Antibody Fv variants against a DUF3887 domain-containing protein

The target was a DUF3887 domain-containing protein from Mycobacteriaceae. Its site comprised one face of a helix and the neighbouring strands and loops. All structures and binding effects described here came from computational prediction, and none was measured.

Target sequence: MAAAITALGIGVALGAAPGATAADAPDQVALTTIDDIAAGNYAAVTARFDPELQKRLSPKALQQVWDGYQRTFGAYQSHGGPEDTARGDLTVVNVPLQMDRMPGQFRVKIHPDGTIAGVYFLREGVPVP

Starting Fv: VH: EVQLVQSGAEVKKPGASVKVSCKASGYFSDLDEYHWVRQAPGQGLEWIGGIVRVFDFRKYRRKFQGRVTMTADTSTSTVYMELSSLRSEDTAVYYCTRGRHISDDELIGYWGQGTLVTVSS VL: DVQVTQSPSSLSASVGDRVTITCRSSQSLLDRRGNNLLSWYLHKPGKAPQLLIYGASNRASGVPDRFSGSGSGTDFTLTISSLQPEDFATYYCLQDRSVLPTFGQGTKVEIK

Folding the sequences together gives this model.
Amino acid sequence: MAAAITALGIGVALGAAPGATAADAPDQVALTTIDDIAAGNYAAVTARFDPELQKRLSPKALQQVWDGYQRTFGAYQSHGGPEDTARGDLTVVNVPLQMDRMPGQFRVKIHPDGTIAGVYFLREGVPVP
Amino acid sequence: EVQLVQSGAEVKKPGASVKVSCKASGYFSDLDEYHWVRQAPGQGLEWIGGIVRVFDFRKYRRKFQGRVTMTADTSTSTVYMELSSLRSEDTAVYYCTRGRHISDDELIGYWGQGTLVTVSS
Amino acid sequence: DVQVTQSPSSLSASVGDRVTITCRSSQSLLDRRGNNLLSWYLHKPGKAPQLLIYGASNRASGVPDRFSGSGSGTDFTLTISSLQPEDFATYYCLQDRSVLPTFGQGTKVEIK
Repeated sequence: MAAAITALGIGVALGAAPGATAADAPDQVALTTIDDIAAGNYAAVTARFDPELQKRLSPKALQQVWDGYQRTFGAYQSHGGPEDTARGDLTVVNVPLQMDRMPGQFRVKIHPDGTIAGVYFLREGVPVP
Repeated sequence: EVQLVQSGAEVKKPGASVKVSCKASGYFSDLDEYHWVRQAPGQGLEWIGGIVRVFDFRKYRRKFQGRVTMTADTSTSTVYMELSSLRSEDTAVYYCTRGRHISDDELIGYWGQGTLVTVSS
Repeated sequence: DVQVTQSPSSLSASVGDRVTITCRSSQSLLDRRGNNLLSWYLHKPGKAPQLLIYGASNRASGVPDRFSGSGSGTDFTLTISSLQPEDFATYYCLQDRSVLPTFGQGTKVEIK
């Protein structure tokens, strides 16, 4: 499969890097975000939020959600590849998570400008509404 | 401070269903774990299952799979357990309990007062 | 699933006695952070269960000093240093290392 994806979304927001694709921009945002969460870099994550989400979800609150998720699903181990779903002008990216007790998924809703509209930690298999 | 207030006692016939509610007063969070535990006469405590609404997480003991459904309503701060296809051995006191408080690693040891469900012909 | 077994199933004791109850798990209850996910509960007829000890050794708020917990991994102990009249009850250990917690079968502490 030609999974070549332009970073047009991220690239437009950041001045577009050569070789990036628009489809990769939402996937890369999602993967970078889960990696930052797993590394404890919550402020870096919330800096990517749109203004409305920033008001509702502070770095401390995000840490609390992640800690609770790991208490329920077990410690984070790794993630799989992203899957995209369109919903209006948003791209919804689901990233499978391997956790110590049972698998989960990380879901992120991304605006066309590359900012994050929502983040969710879910059980495996929750469909995109 | 949290109090868990459960619905009143129920008398049911075999084959019926029962839905027990558990309303939290005070602090309620979708991140909290809520669990259901029962004690049949002369028996020990038996864990039935649990729910964490924000993660869309539900897990039931295997013996209850297919007969139990747990739900939560954030707007009313209420969790529910519904048990179907009731048998006489389902006669028990059913407790809801709140699991660990996510924010502080503070232990959450609050239990509802219990709901007696009697299944008799 | 993780199973926990208590010993003894029952015991008779007098006020002032030291009481020891053990709980053995089929698997280690240490999580990846080194916490022991084992709790102890007290249960009296007609009342809701009461949490006594969490994390194997931490006393819950409002629980008297005579209650203590110890152990790690697979072997855990609840100790009541000097039994009081209100301590005659059934005691349960609970593991929550796995997805679904499991209670021990209970230990009934009766007046001699």

Binder residues are labelled HC (heavy chain) or LC (light chain), and unlabelled residues belong to the target. Numbering is sequential along each chain, with no antibody scheme applied.

1. HC R100->D with LC R32->S seemed to diminish predicted affinity relative to the starting design. HC R100 in CDR-H3 had rested against R71, and LC R32 in CDR-L1 against A75 and D100. The variant could not be placed reliably on the target. Although aspartate complements the charge of R71, both replacements were short and may have lacked the reach of arginine. Their effects could not be separated.

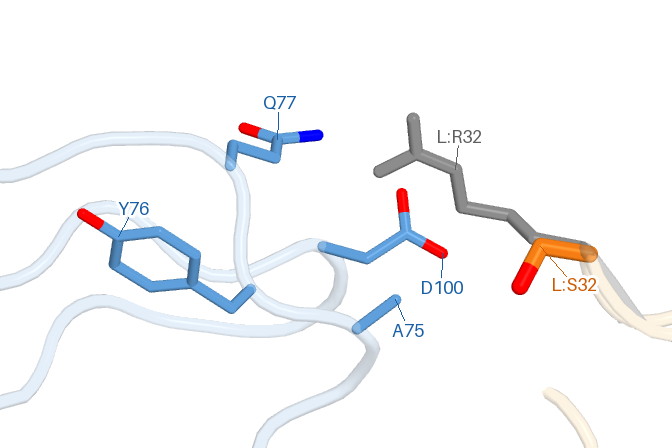
LC R32->S overlaid on the earlier pose near A75, Q77 and D100, with the old side chain gray, the new one orange and target residues blue. The close-ups each come from a single predicted structure, whose polar contacts are dashed; some don't hold up in repeat predictions, and the text doesn't count them.

2. The HC E33->Y variant was predicted to associate about as readily as the best design so far. In CDR-H1, the glutamate had only grazed T72, whereas the tyrosine packed against it. The extra contact brought no evident benefit, and the substitution was not kept.

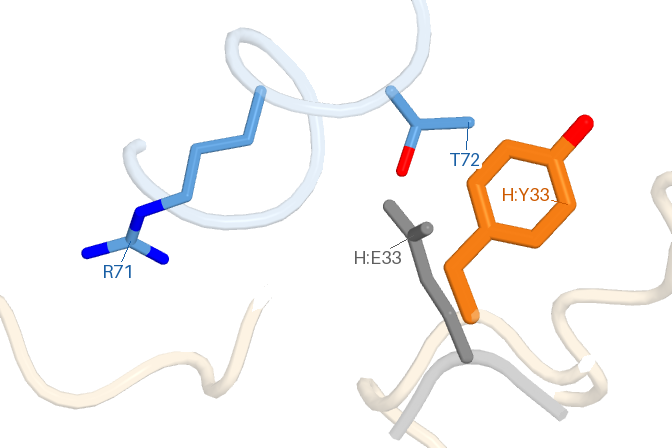
HC E33->Y beside target R71 and T72.

3. Our model suggested that HC F57->R with HC R100->Y greatly hindered recognition of the target. HC F57 in CDR-H2 had covered T72, F73 and M102, while HC R100 had lain against R71. No dependable pose emerged for the variant. Putting a charge on that largely nonpolar patch was plausibly costly, though the HC F57 substitution was not tested alone.

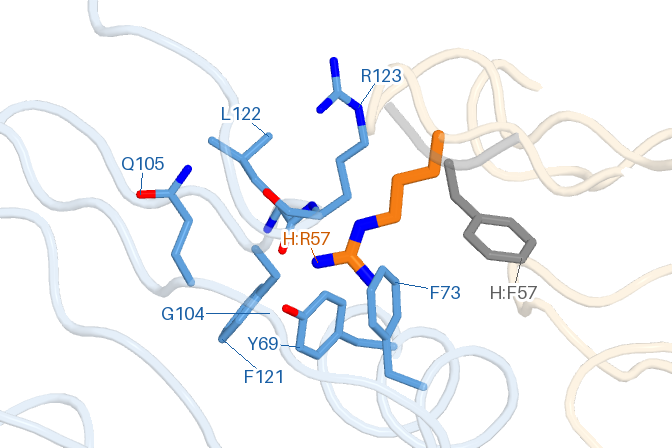
HC F57->R overlaid on the earlier pose near target Y69, F73, F121 and R123.

4. HC F57->P left the Fv a far weaker binder in the prediction. Its position on the target became uncertain. Proline probably could not cover T72, F73 and M102 as the phenyl ring had, and its constrained backbone may also have distorted CDR-H2.

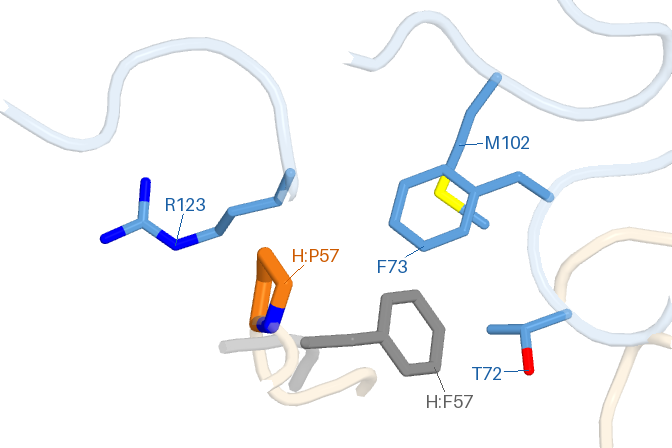
HC F57->P overlaid on the earlier pose near target T72, F73 and M102.

5. HC L31->P with HC F55->G seemed to reduce computed affinity sharply. HC L31 in CDR-H1 had touched V65. HC F55 in CDR-H2 had nestled among G68, Y69, T72, F73 and F121, its backbone hydrogen-bonded to that of R123. The variant had no trustworthy pose. Glycine removed the ring and proline restricted the backbone, so either could have been responsible.

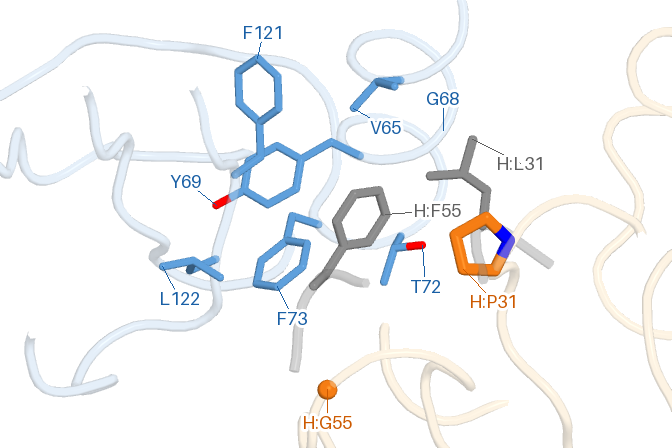
HC L31->P and HC F55->G overlaid on the earlier pose near target V65, Y69, F73 and F121.

6. The HC R100->Y variant was expected to associate less readily than the best design so far. The arginine had packed against R71, and without it the binding geometry was unresolved. Arginines can stack despite their like charges, and tyrosine may have fitted that arrangement poorly. The loss was smaller than in trial 3, suggesting that HC F57->R had added harm there.

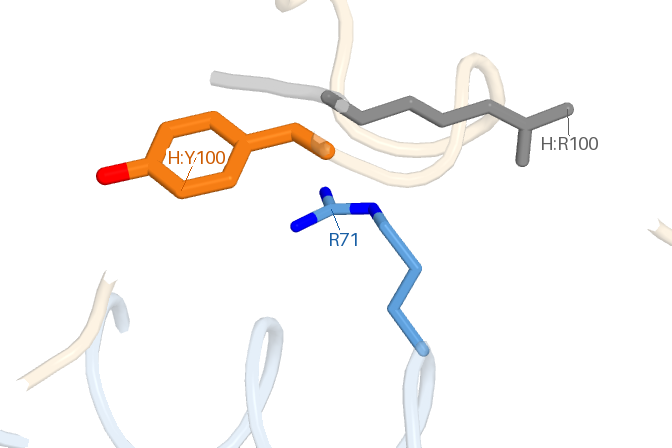
HC R100->Y overlaid on the earlier pose beside target R71.

7. Modelling suggested that HC F55->I with HC R100->Y severely hindered recognition. No reliable complex was obtained. Since HC R100->Y alone had cost less, the isoleucine probably contributed. It is hydrophobic, but its short, branched shape may not have filled the space among Y69, F73 and F121. The starting design remained the best design so far.

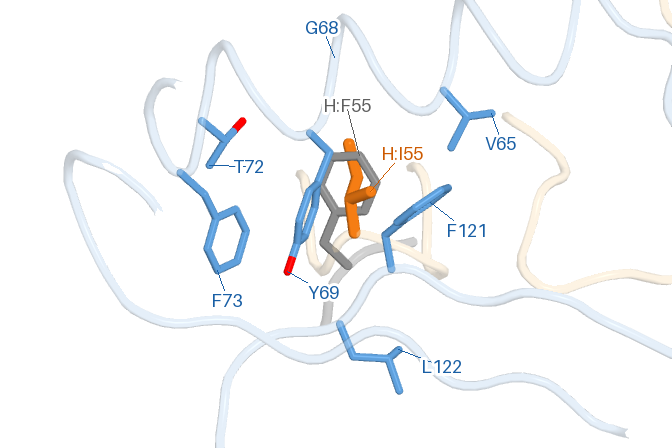
HC F55->I among target G68, Y69, T72, F73 and F121.

8. HC D105->R made the Fv a stronger predicted binder and was carried forward. The CDR-H3 aspartate had formed a salt bridge with R71, whereas the arginine held no consistent target contact in this model. Elsewhere, LC R32 gained packing against Q77 and LC R33 a hydrogen bond to Q70. The benefit may therefore have been indirect, through a change in how CDR-L1 sat on the target.

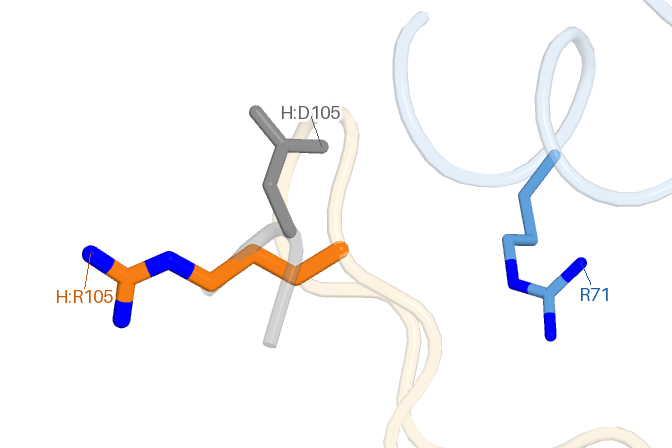
HC D105->R beside target R71.

9. HC D56->E with HC D104->P seemed to enhance predicted affinity, and both were kept. In CDR-H2, HC E56 retained the V126 contact and the backbone hydrogen bond to R123, lost the salt bridge with R123, and reached L122. HC position 104 had no persistent contact before or after, though proline may have stiffened CDR-H3. LC R97 gained a hydrogen bond to the D100 backbone, LC D31 came near the like-charged D100, and LC V99 lost its packing with R101. Neither substitution could be credited alone.

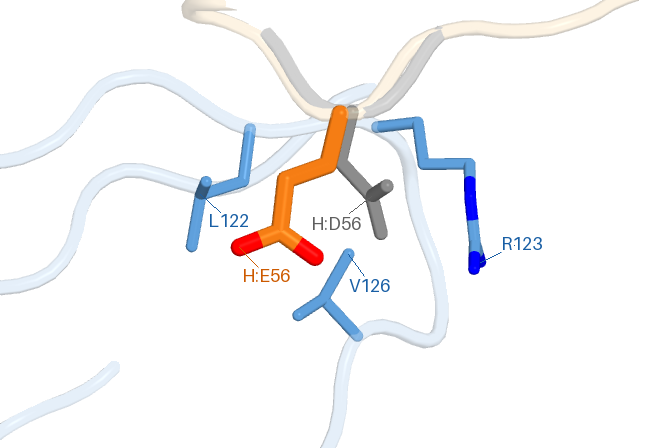
HC D56->E beside target L122, R123 and V126.

10. The variant with HC L31->D and HC R105->Q was predicted to associate far less readily than the best design so far. In that design, HC L31 lay against V65, and HC R105 now touched R71 and the like-charged R101 and hydrogen-bonded to the R71 backbone. The variant could not be positioned with confidence. A carboxylate beside valine, the loss of the arginine's reach, or both could explain the drop.

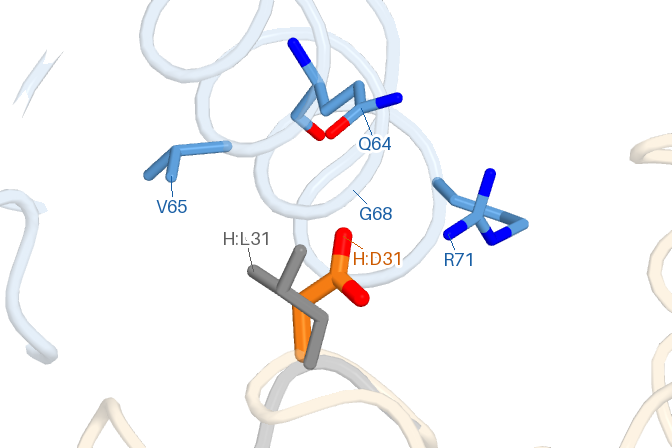
HC L31->D overlaid on the earlier pose near target Q64, V65 and G68.

11. Our model suggested that LC D31->H strongly hindered recognition. This CDR-L1 aspartate had sat close to D100, so removing its charge might have looked helpful, yet the variant had no well-defined pose. The contacts did not explain the result.

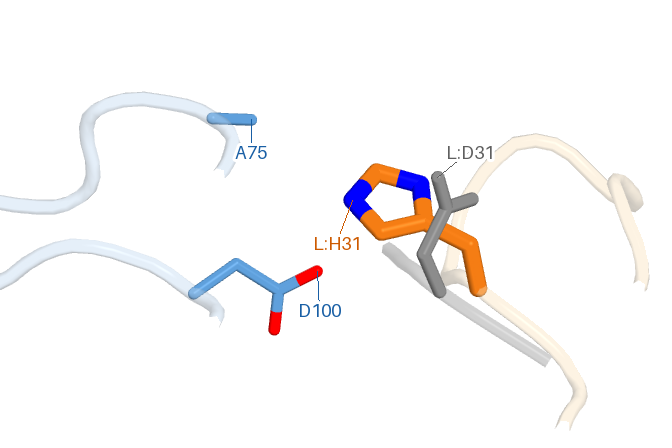
LC D31->H overlaid on the earlier pose near target A75 and D100.

12. HC E33->Y, tried on the updated background, left the Fv a weaker predicted binder. The glutamate now hydrogen-bonded to T72, while the tyrosine made no lasting contact, and the salt bridge between LC D96 and R101 also disappeared. A substitution that was neutral in trial 2 probably became costly because the glutamate had since acquired a role.

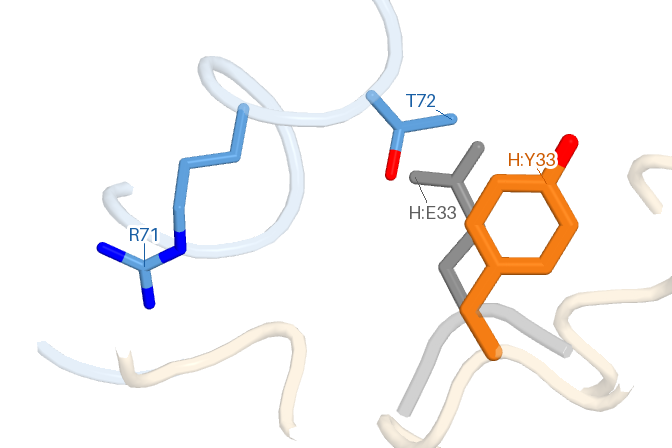
HC E33->Y with target R71 and T72.

13. HC F55->L seemed to diminish modelled affinity greatly. The phenylalanine had contacted G68, Y69, F73 and F121 and paired with the R123 backbone, and the leucine variant found no dependable placement. This single substitution agreed with the glycine and isoleucine trials, implying that the site needed a large, flat ring as well as hydrophobicity.

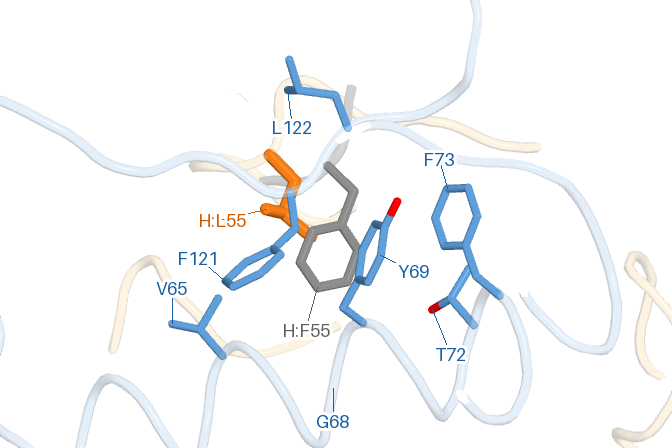
HC F55->L among target G68, Y69, F73 and F121.

14. The HC F57->L variant was predicted to associate more readily than the best design so far, and replaced it. Leucine kept the contacts with F73 and M102, gave up T72 and packed against R123. Taken with the arginine and proline variants, this suggested that the position suited a nonpolar side chain on an unconstrained backbone, with no need for an aromatic ring.

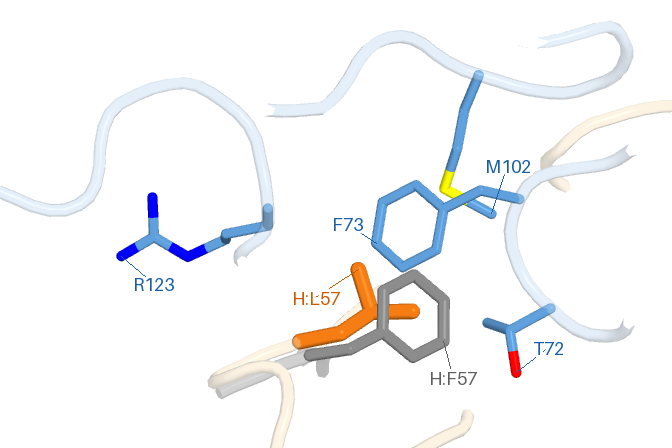
HC F57->L beside target T72, F73, M102 and R123.

15. The model suggested that LC L100->R made little difference to recognition, and it was not kept. Neither residue at this CDR-L3 position engaged the target steadily, which probably explained why so large a chemical change was tolerated.

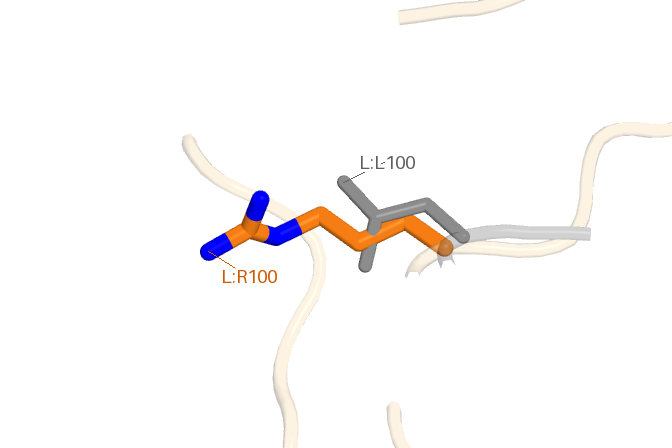
LC L100->R, with no target residue near enough to be drawn.

16. LC S98->W left the Fv a weaker binder in the calculation. Serine and tryptophan alike only brushed R101. However, HC R105 lost its hydrogen bond to the R71 backbone and its closeness to R101, and LC D31 no longer lay near D100. The bulky ring in CDR-L3 may have displaced neighbouring loops, at a cost that separating those like charges did not repay.

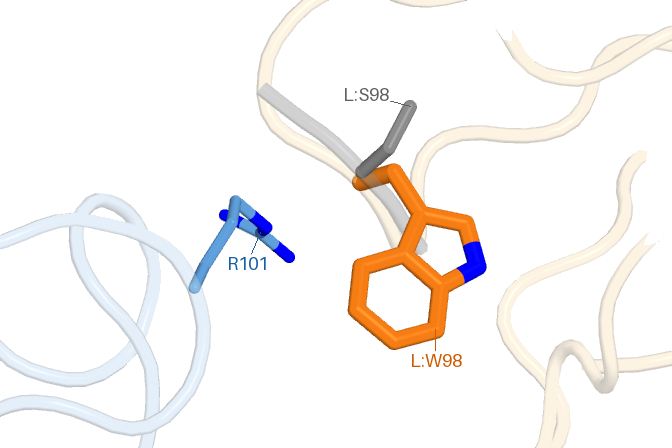
LC S98->W beside target R101.

The best design overall was that of trial 14, carrying HC D56->E, HC F57->L, HC D104->P and HC D105->R with an unchanged LC. It was predicted to bind far better than the starting design, and its interface was modelled with confidence.

Final Fv: VH: EVQLVQSGAEVKKPGASVKVSCKASGYFSDLDEYHWVRQAPGQGLEWIGGIVRVFELRKYRRKFQGRVTMTADTSTSTVYMELSSLRSEDTAVYYCTRGRHISPRELIGYWGQGTLVTVSS VL: DVQVTQSPSSLSASVGDRVTITCRSSQSLLDRRGNNLLSWYLHKPGKAPQLLIYGASNRASGVPDRFSGSGSGTDFTLTISSLQPEDFATYYCLQDRSVLPTFGQGTKVEIK

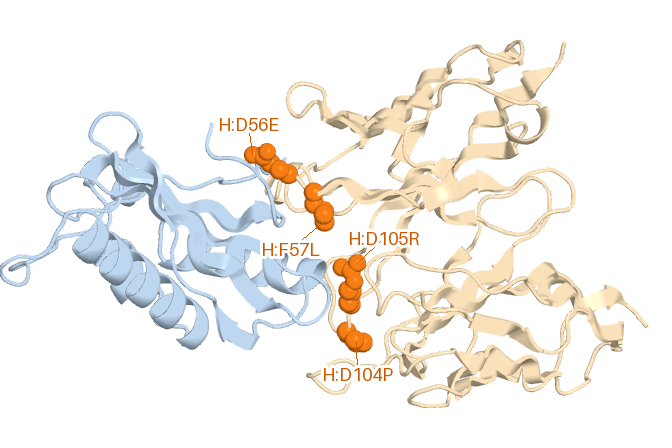
The whole final complex, with the target pale blue, the binder pale orange and the side chains that differ from the start as orange spheres.

Against this target, the predictions favored a hydrophobic core supplied by CDR-H2: phenylalanine at HC 55 against the helix and F121, and leucine at HC 57 against F73, M102 and R123. Glutamate at HC 56, reaching L122 and V126, was favored together with proline at HC 104. Leucine at HC 31 appeared to suit V65, although it was only ever changed alongside another residue.

Around that core, the favored design was polar. HC H101 and HC R105 hydrogen-bonded to R71, LC R33 to Q70, and LC R32 to D100, while LC D96 and LC R97 formed salt bridges with R101 and D100, respectively. The predictions also favored retaining HC E33, HC R100 and LC D31, even though charge alone would have argued against the last two. They disfavored smaller, nonaromatic residues at HC 55, proline and probably arginine at HC 57, and tryptophan at LC 98.